Engineer: The target is a GIY-YIG nuclease family protein from an unclassified Mesorhizobium: MRFYEYVYFIKPVGMDGPVKIGCTIDVQKRLRELEKSSPMQLEVAAFVRGGLGLERKLHAYFQASHSHGEWFHRSIALAHLIEKLRNGVAISDAIDLSGVKILRSGVLAASVRELRPDLFEVA

The starting binder is this nanobody: QVQLQESGGGLVQAGGSLRLSCAASGGSITDYDMGWFRQAPGKEREFVAASIIILRKTYYADSVRGRFTISRDNAKNTVYLEMNSLKPEDTAVYYCAAARNFVPADPSPEEVDFWGQGTQVTVSS

In silico complex, binder last:
């Protein structure tokens, strides 16, 4: 069994959002699992190599567009990230997460340095 | 498990073309990301092309973009690599690969679940 983890961006087919940002060891299997409980068909918009640390940073980065659970409204920033990843841009080149802080205690939520608010408005 | 068999390699003059085939058995190519890697003597195995099924997109190494095309024939359970405008630098053993997930930015040999045996491509000047 492979030990690589992936961070994925899943959304309903034919819709602008919301986008689920999650972590899995098998993206194809995860899509099928989510579709079983979804009233809508879903698609993988993008995915990258990365684990829970990357997932948590992305959740913190997009917190202003958070909908519920691991789902986020499609913002300008999120759409731009997805497009870069779909074109094969490495995650480290596609988004600057250096301003995102994740507290180590596990009791405290990740803190987020405020980024460009205009990029997080729902389109 | 999935077995992959390459064919179509050989000797060709610079500027020429070859089409490599990869026939799969023991599983369906529709369940896998499929790709081609190559290895020249003394070098590490490097990515050439991938067909990423869940994204419905194909990806290419910069050195081959515009010259090589990966495609699938699901009815024959076969993947192809059409190689045009070949250069001596393309000389290598070409390997077919199947993986559950290839990441577009940096498809890695470590992600491959099943490898073919390889087919030699030699491009003479």
């Amino acid at each position: 069994m492979r030990f690589y983890e992936y961070v994925y961006f899943i959304k309903p087919v034919g819709m602008d959002g919301p986008v689920k940002i999650g972590c899995t060891i098998d993206v194809q299997k995860r899509l099928r699992e989510l579709e079983k409980s979804s009233p809508m068909q879903l698609e993988v918009a993008a995915f990258v190599r990365g684990g829970l640390g990357l997932e948590r940073k992305l959740h913190a980065y997009f917190q202003a567009s958070h909908s519920h659970g691991e789902w986020f409204h499609r913002s300008i920033a999120l759409a731009h990230l997805i497009e870069k990843l779909r074109n094969g841009v490495a995650i480290s080149d596609a988004i600057d997460l250096s301003g995102v802080k994740i507290l180590r205690s596990g009791v405290l939520a990740a803190s987020v340095r405020e980024l460009r608010p205009d990029l997080f408005e729902v389109a | 498990q999935v077995q992959l068999q390459e064919s179509g390699g050989g000797l060709v003059q610079a500027g020429g073309s070859l089409r490599l085939s990869c026939a799969a058995s023991g599983g369906s190519i529709t369940d896998y990301d499929m790709g081609w890697f190559r290895q020249a003597p003394g070098k590490e195995r490097e990515f050439v092309a991938a067909s990423i099924i869940i994204l419905r997109k194909t990806y290419y190494a910069d050195s081959v973009r515009g010259r090589f095309t990966i495609s699938r024939d699901n009815a024959k359970n076969t993947v192809y690599l059409e190689m045009n405008s070949l250069k001596p630098e393309d000389t290598a053993v070409y390997y077919c690969a199947a993986a559950r997930n290839f990441v577009p930015a940096d498809p890695s040999p470590e992600e491959v679940d099943f490898w073919g045996q390889g087919t030699q491509v030699t491009v003479s000047s």

How does it sit?

Analyst: All structures and outcomes here are computed predictions, not measurements. Numbering runs sequentially along each chain, with no antibody scheme.

In the binder's CDR2, I52, I54 and L55 gather around target F47, on a strand, while K57 and Y59 lie against target R86. In CDR3, N101 and V103 cover target Y6 and F47, and the acidic E110, E111 and D113 face target R2, Y4 and R49.

Engineer: Were the binder to carry K57Q, how would it fare?

Analyst: Likely on par with the start, which remains the parent sequence, our best so far. Glutamine removes a positive charge close to target R86 but also gives up most of the packing there, so the effects may cancel.

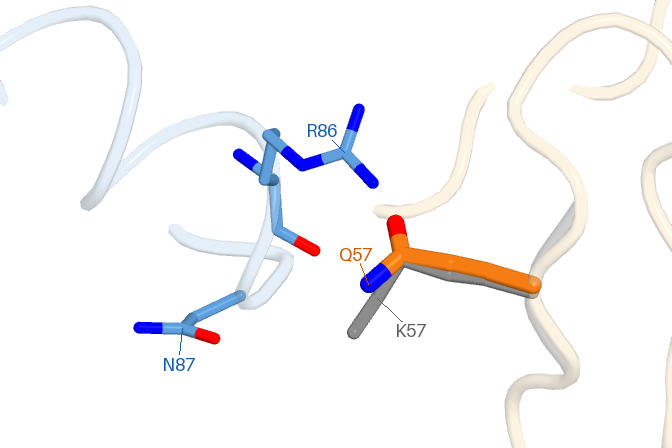
K57Q beside target R86 and N87, with the old side chain gray, the new one orange and target residues blue. Only one of the repeated predictions is pictured each time, with dashes for its possible hydrogen bonds; the text follows the consensus of the predictions, so the two can differ.

Engineer: Does I54Y favour or disfavour binding?

Analyst: It strongly disfavours predicted binding and is dropped. The CDR2 isoleucine rests against target Q28, L31, V44 and F47, whereas tyrosine loses L31 and F47. Its ring is probably too bulky to settle into this mostly hydrophobic patch.

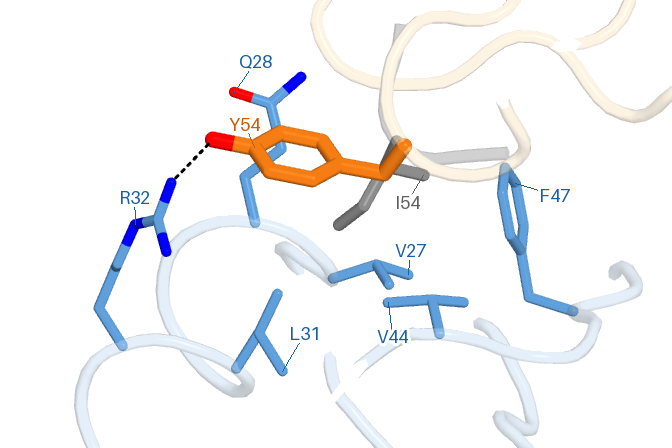
I54Y among target Q28, L31, V44 and F47.

Engineer: What verdict would you give V112A?

Analyst: Favourable; predicted binding goes up, and this mutant becomes the parent sequence. The CDR3 valine only grazes target R2 and alanine makes no lasting contact, so the contacts don't explain the gain.

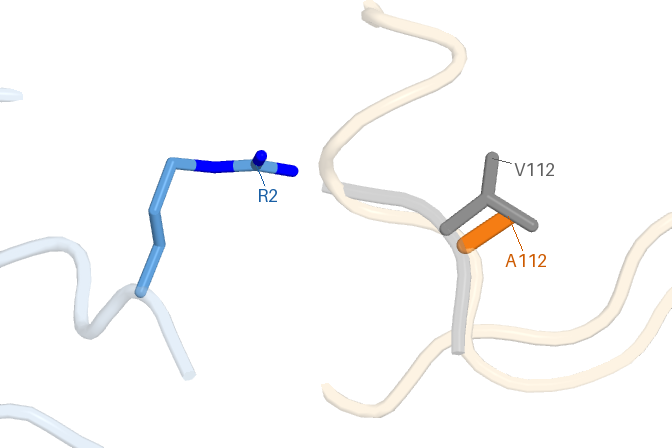
V112A near target R2.

Engineer: How would a mutant with both D31N and I54V fare?

Analyst: Likely better than the parent sequence, so both are carried forward. In CDR1, a faint contact with target Q28 becomes a hydrogen bond from the backbone of N31. The smaller V54 lets go of target V27 but keeps Q28, V44 and F47. Either substitution, or both, could be responsible.

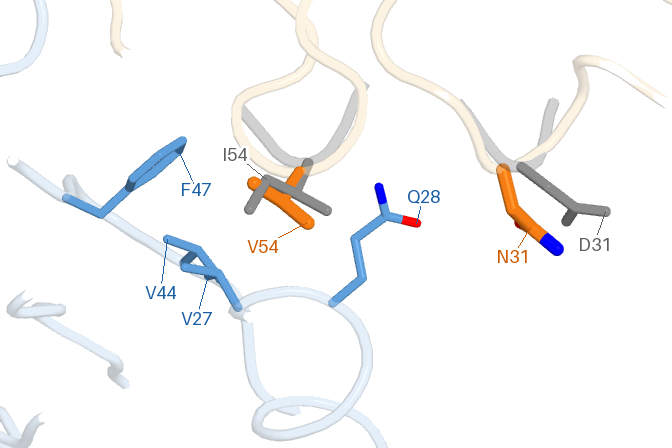
D31N and I54V with target V27, Q28, V44 and F47.

Engineer: Do L55S and E111Y together help or hinder binding?

Analyst: They are predicted to hinder it severely, and neither is kept. In the parent sequence, L55 covers target V44, A46 and F47, while E111 lies against target Y4 and forms a salt bridge with R49. The mutant cannot be placed reliably, so its contacts are unknown. Losing hydrophobic cover and a charge pair could plausibly hurt, but their effects can't be separated.

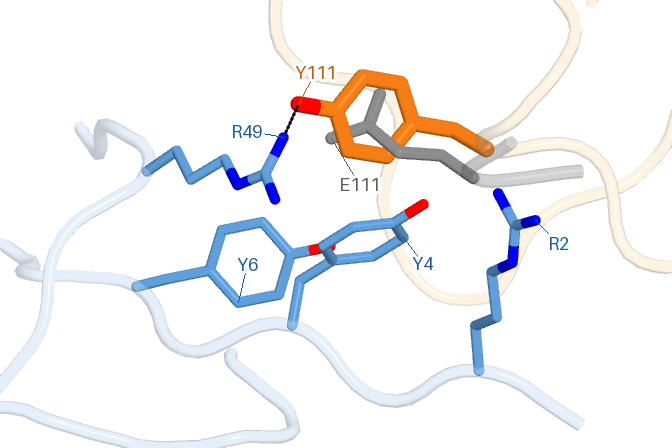
E111Y with target R2, Y4, Y6 and R49.

Engineer: What is your verdict on N101V with D106W?

Analyst: Very unfavourable; modelled binding falls sharply, and the parent sequence stays. Valine still touches target Y6 and F47, but its side chain cannot make asparagine's hydrogen bond to the backbone of target V27. Tryptophan loses the backbone hydrogen bond to target R49 and finds no steady partner. Hydrogen bonds to target Q28 and Y4 also disappear, suggesting a wider disturbance that can't be assigned to either substitution alone.

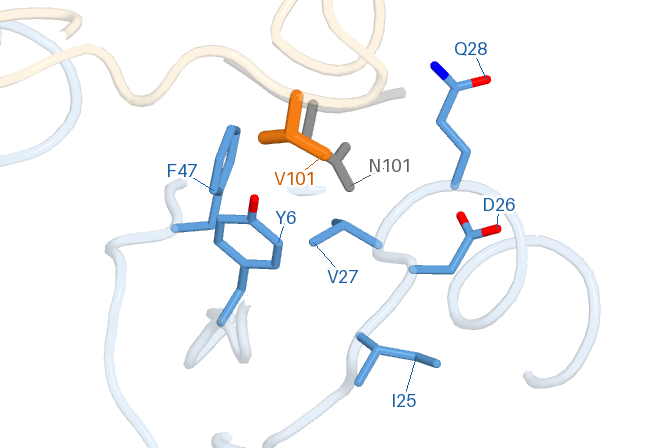
N101V among target Y6, V27, Q28 and F47.

Engineer: Were the binder to carry T30S, how would it compare?

Analyst: Likely level with the parent sequence, so T30 stays. Neither residue at this CDR1 position holds a contact with the target.

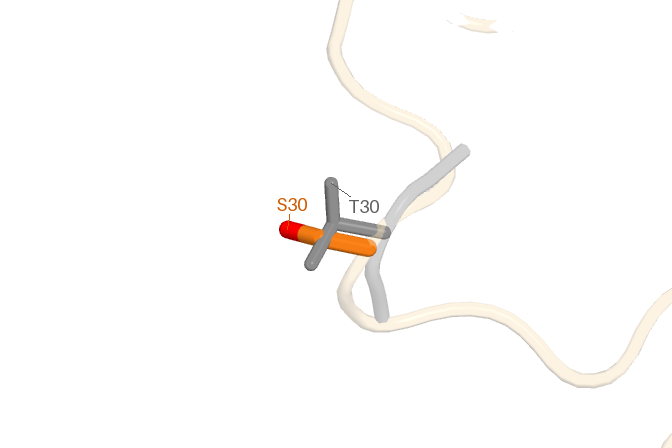
T30S, with no target residue near enough to draw.

Engineer: Does V103D favour or disfavour binding?

Analyst: It favours predicted binding and joins the parent sequence. Valine lies against target Y6, V48 and R49. Aspartate gives up Y6 but keeps the others, adding a salt bridge to R49 and a hydrogen bond to its backbone. Binder N101 and E111 also gain hydrogen bonds to target Y6, though binder R100 loses its bond to target Q28. An acid probably suits this spot because it can engage both the arginine's charge and the strand's backbone.

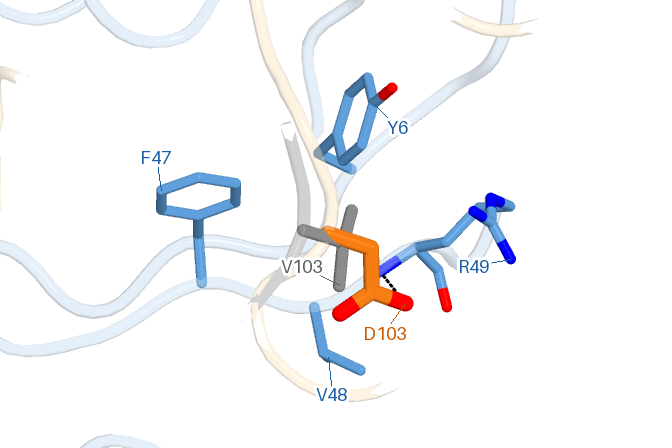
V103D beside target Y6, F47, V48 and R49.

Engineer: How would you judge A105P?

Analyst: Very unfavourable; expected binding drops steeply, so alanine stays. It nestles against the target loop at G88 and A90, while proline reaches only G88. Binder Y59 also loses its packing against that glycine, and binder N31 its bond to target Q28. Proline's constrained backbone may bend CDR3 and shift the fit.

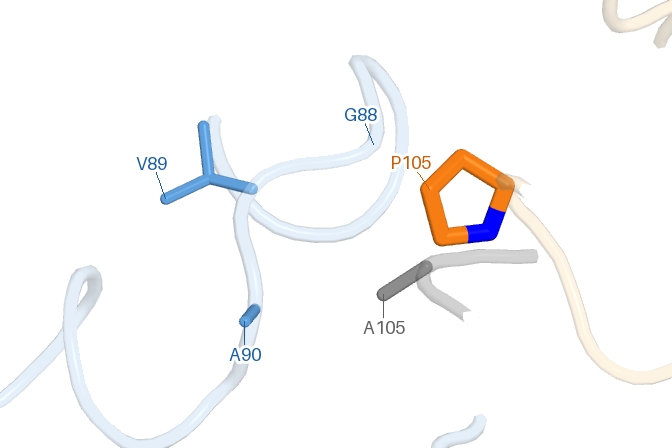
A105P beside target G88, V89 and A90.

Engineer: How would the binder fare with A105W and P107E?

Analyst: Likely far worse than the parent sequence, so both are discarded. Beforehand, A105 meets target G88 and A90, and P107 just brushes target R49. The mutant's placement is too uncertain to describe. Tryptophan might crowd the target loop, or losing proline might loosen CDR3, but the pair doesn't distinguish these ideas.

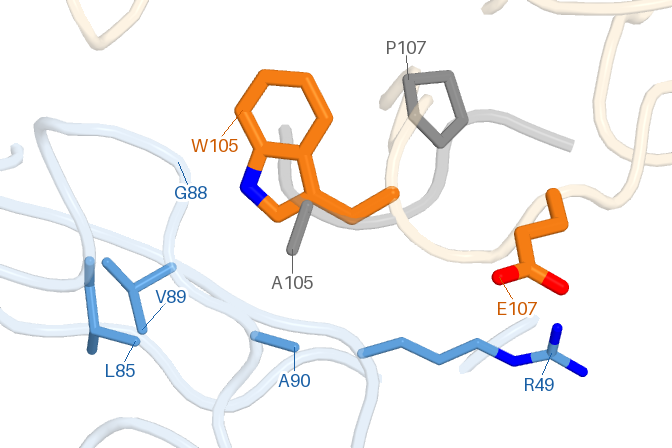
A105W and P107E with target R49, L85, G88, V89 and A90.

Engineer: Does Y32R help or hinder binding?

Analyst: It is predicted to do neither and isn't adopted. The CDR1 tyrosine only skims target Q28, and arginine finds no stable contact, so there seems little to lose or gain.

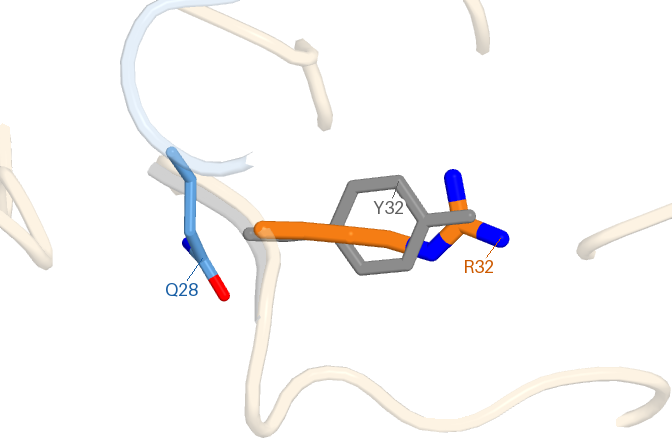
Y32R near target Q28.

Engineer: What verdict does D106E get?

Analyst: Neutral; computed binding is about flat, and D106 stays. Glutamate preserves the backbone hydrogen bond to target R49 but loses the salt bridge, and binder D103 loses its bond to that arginine's backbone. The salt bridge from position 106 therefore looks dispensable, perhaps because other binder acids still meet R49.

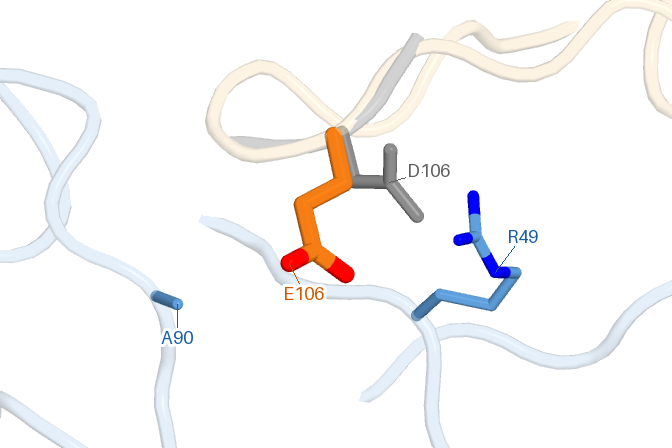
D106E beside target R49 and A90.

Engineer: Were the binder to carry A105H, how would it do?

Analyst: Likely about as well as the parent sequence, which is retained. Histidine adds packing against target V89 and hydrogen bonds to the backbone of target G88 and A90. However, binder D103 and D106 lose their salt bridges to target R49. A larger residue can apparently fit here, but its local gains may be paid for elsewhere in CDR3.

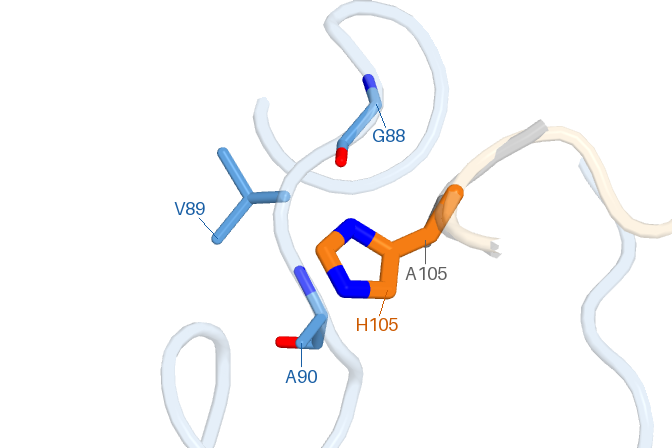
A105H beside target G88, V89 and A90.

Engineer: Does I29V favour or disfavour binding?

Analyst: Neither, according to the prediction, so I29 stays. This trims a CDR1 side chain that has no persistent target contact before or after.

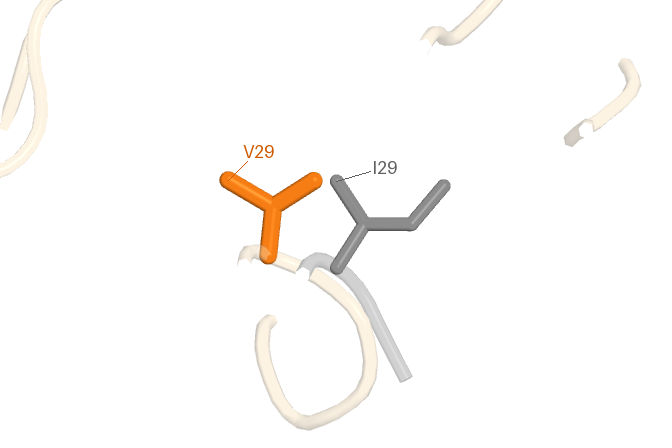
I29V, with no target residue close enough to show.

Engineer: What is your verdict on D33Y?

Analyst: Unfavourable; predicted binding goes down, and the substitution is dropped. The CDR1 aspartate hardly reaches target Q28 and F47, whereas tyrosine presses against both. Yet binder N101 loses its backbone hydrogen bond to target Y6 and its packing against target V27, while gaining a bond to the backbone of target I25. The added ring may push N101 out of a better arrangement.

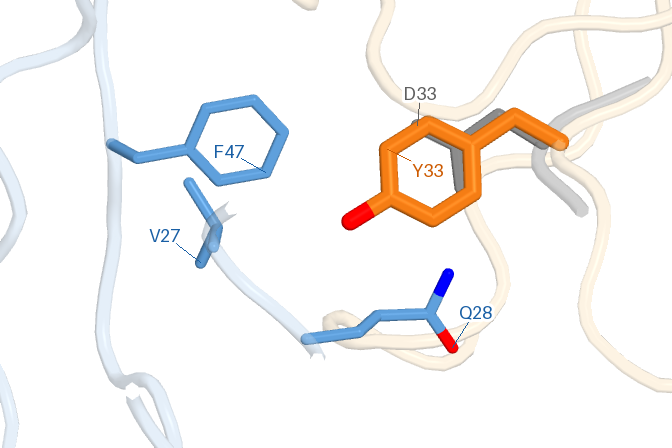
D33Y with target V27, Q28 and F47.

Engineer: Which design comes out best overall?

Analyst: The one carrying D31N, I54V, V103D and V112A. It is predicted to bind far better than the start, with a confidently modelled interface: QVQLQESGGGLVQAGGSLRLSCAASGGSITNYDMGWFRQAPGKEREFVAASIIVLRKTYYADSVRGRFTISRDNAKNTVYLEMNSLKPEDTAVYYCAAARNFDPADPSPEEADFWGQGTQVTVSS

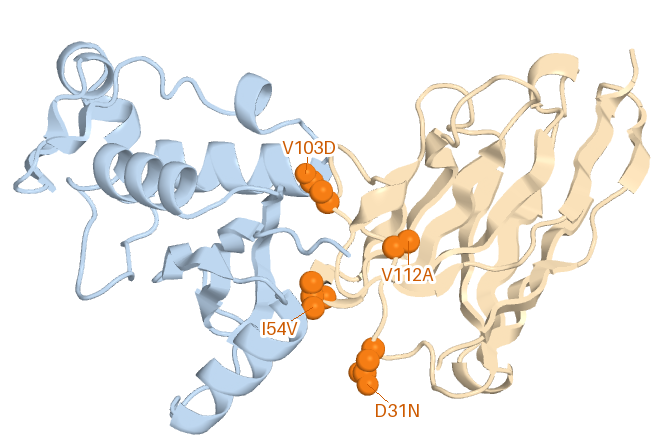
The whole final complex, with the target pale blue, the binder pale orange and side chains that differ from the start as orange spheres.

Engineer: What does this target want from a binder?

Analyst: The predictions favour aliphatic side chains at binder positions 52, 54 and 55, covering the target's hydrophobic patch around V44 and F47. Alongside them, binder N101 and Y59 hydrogen-bond to the target backbone at V27 and R86, respectively.

They also favour an acidic CDR3, with D103, D106 and E111 around target R49 and E110 at target R2. Aspartate at 103 has the clearest support, while 106 accepts either acid. Alanine or histidine serves at binder position 105, and alanine is preferred to valine at 112 for reasons the contacts don't reveal.

In the binder, the predictions argue against tyrosine at 54 or 33, proline at 105, and the pairs L55S with E111Y, N101V with D106W, and A105W with P107E. They favour judging each substitution across the whole interface, because a side chain can gain contacts of its own while its neighbours lose theirs.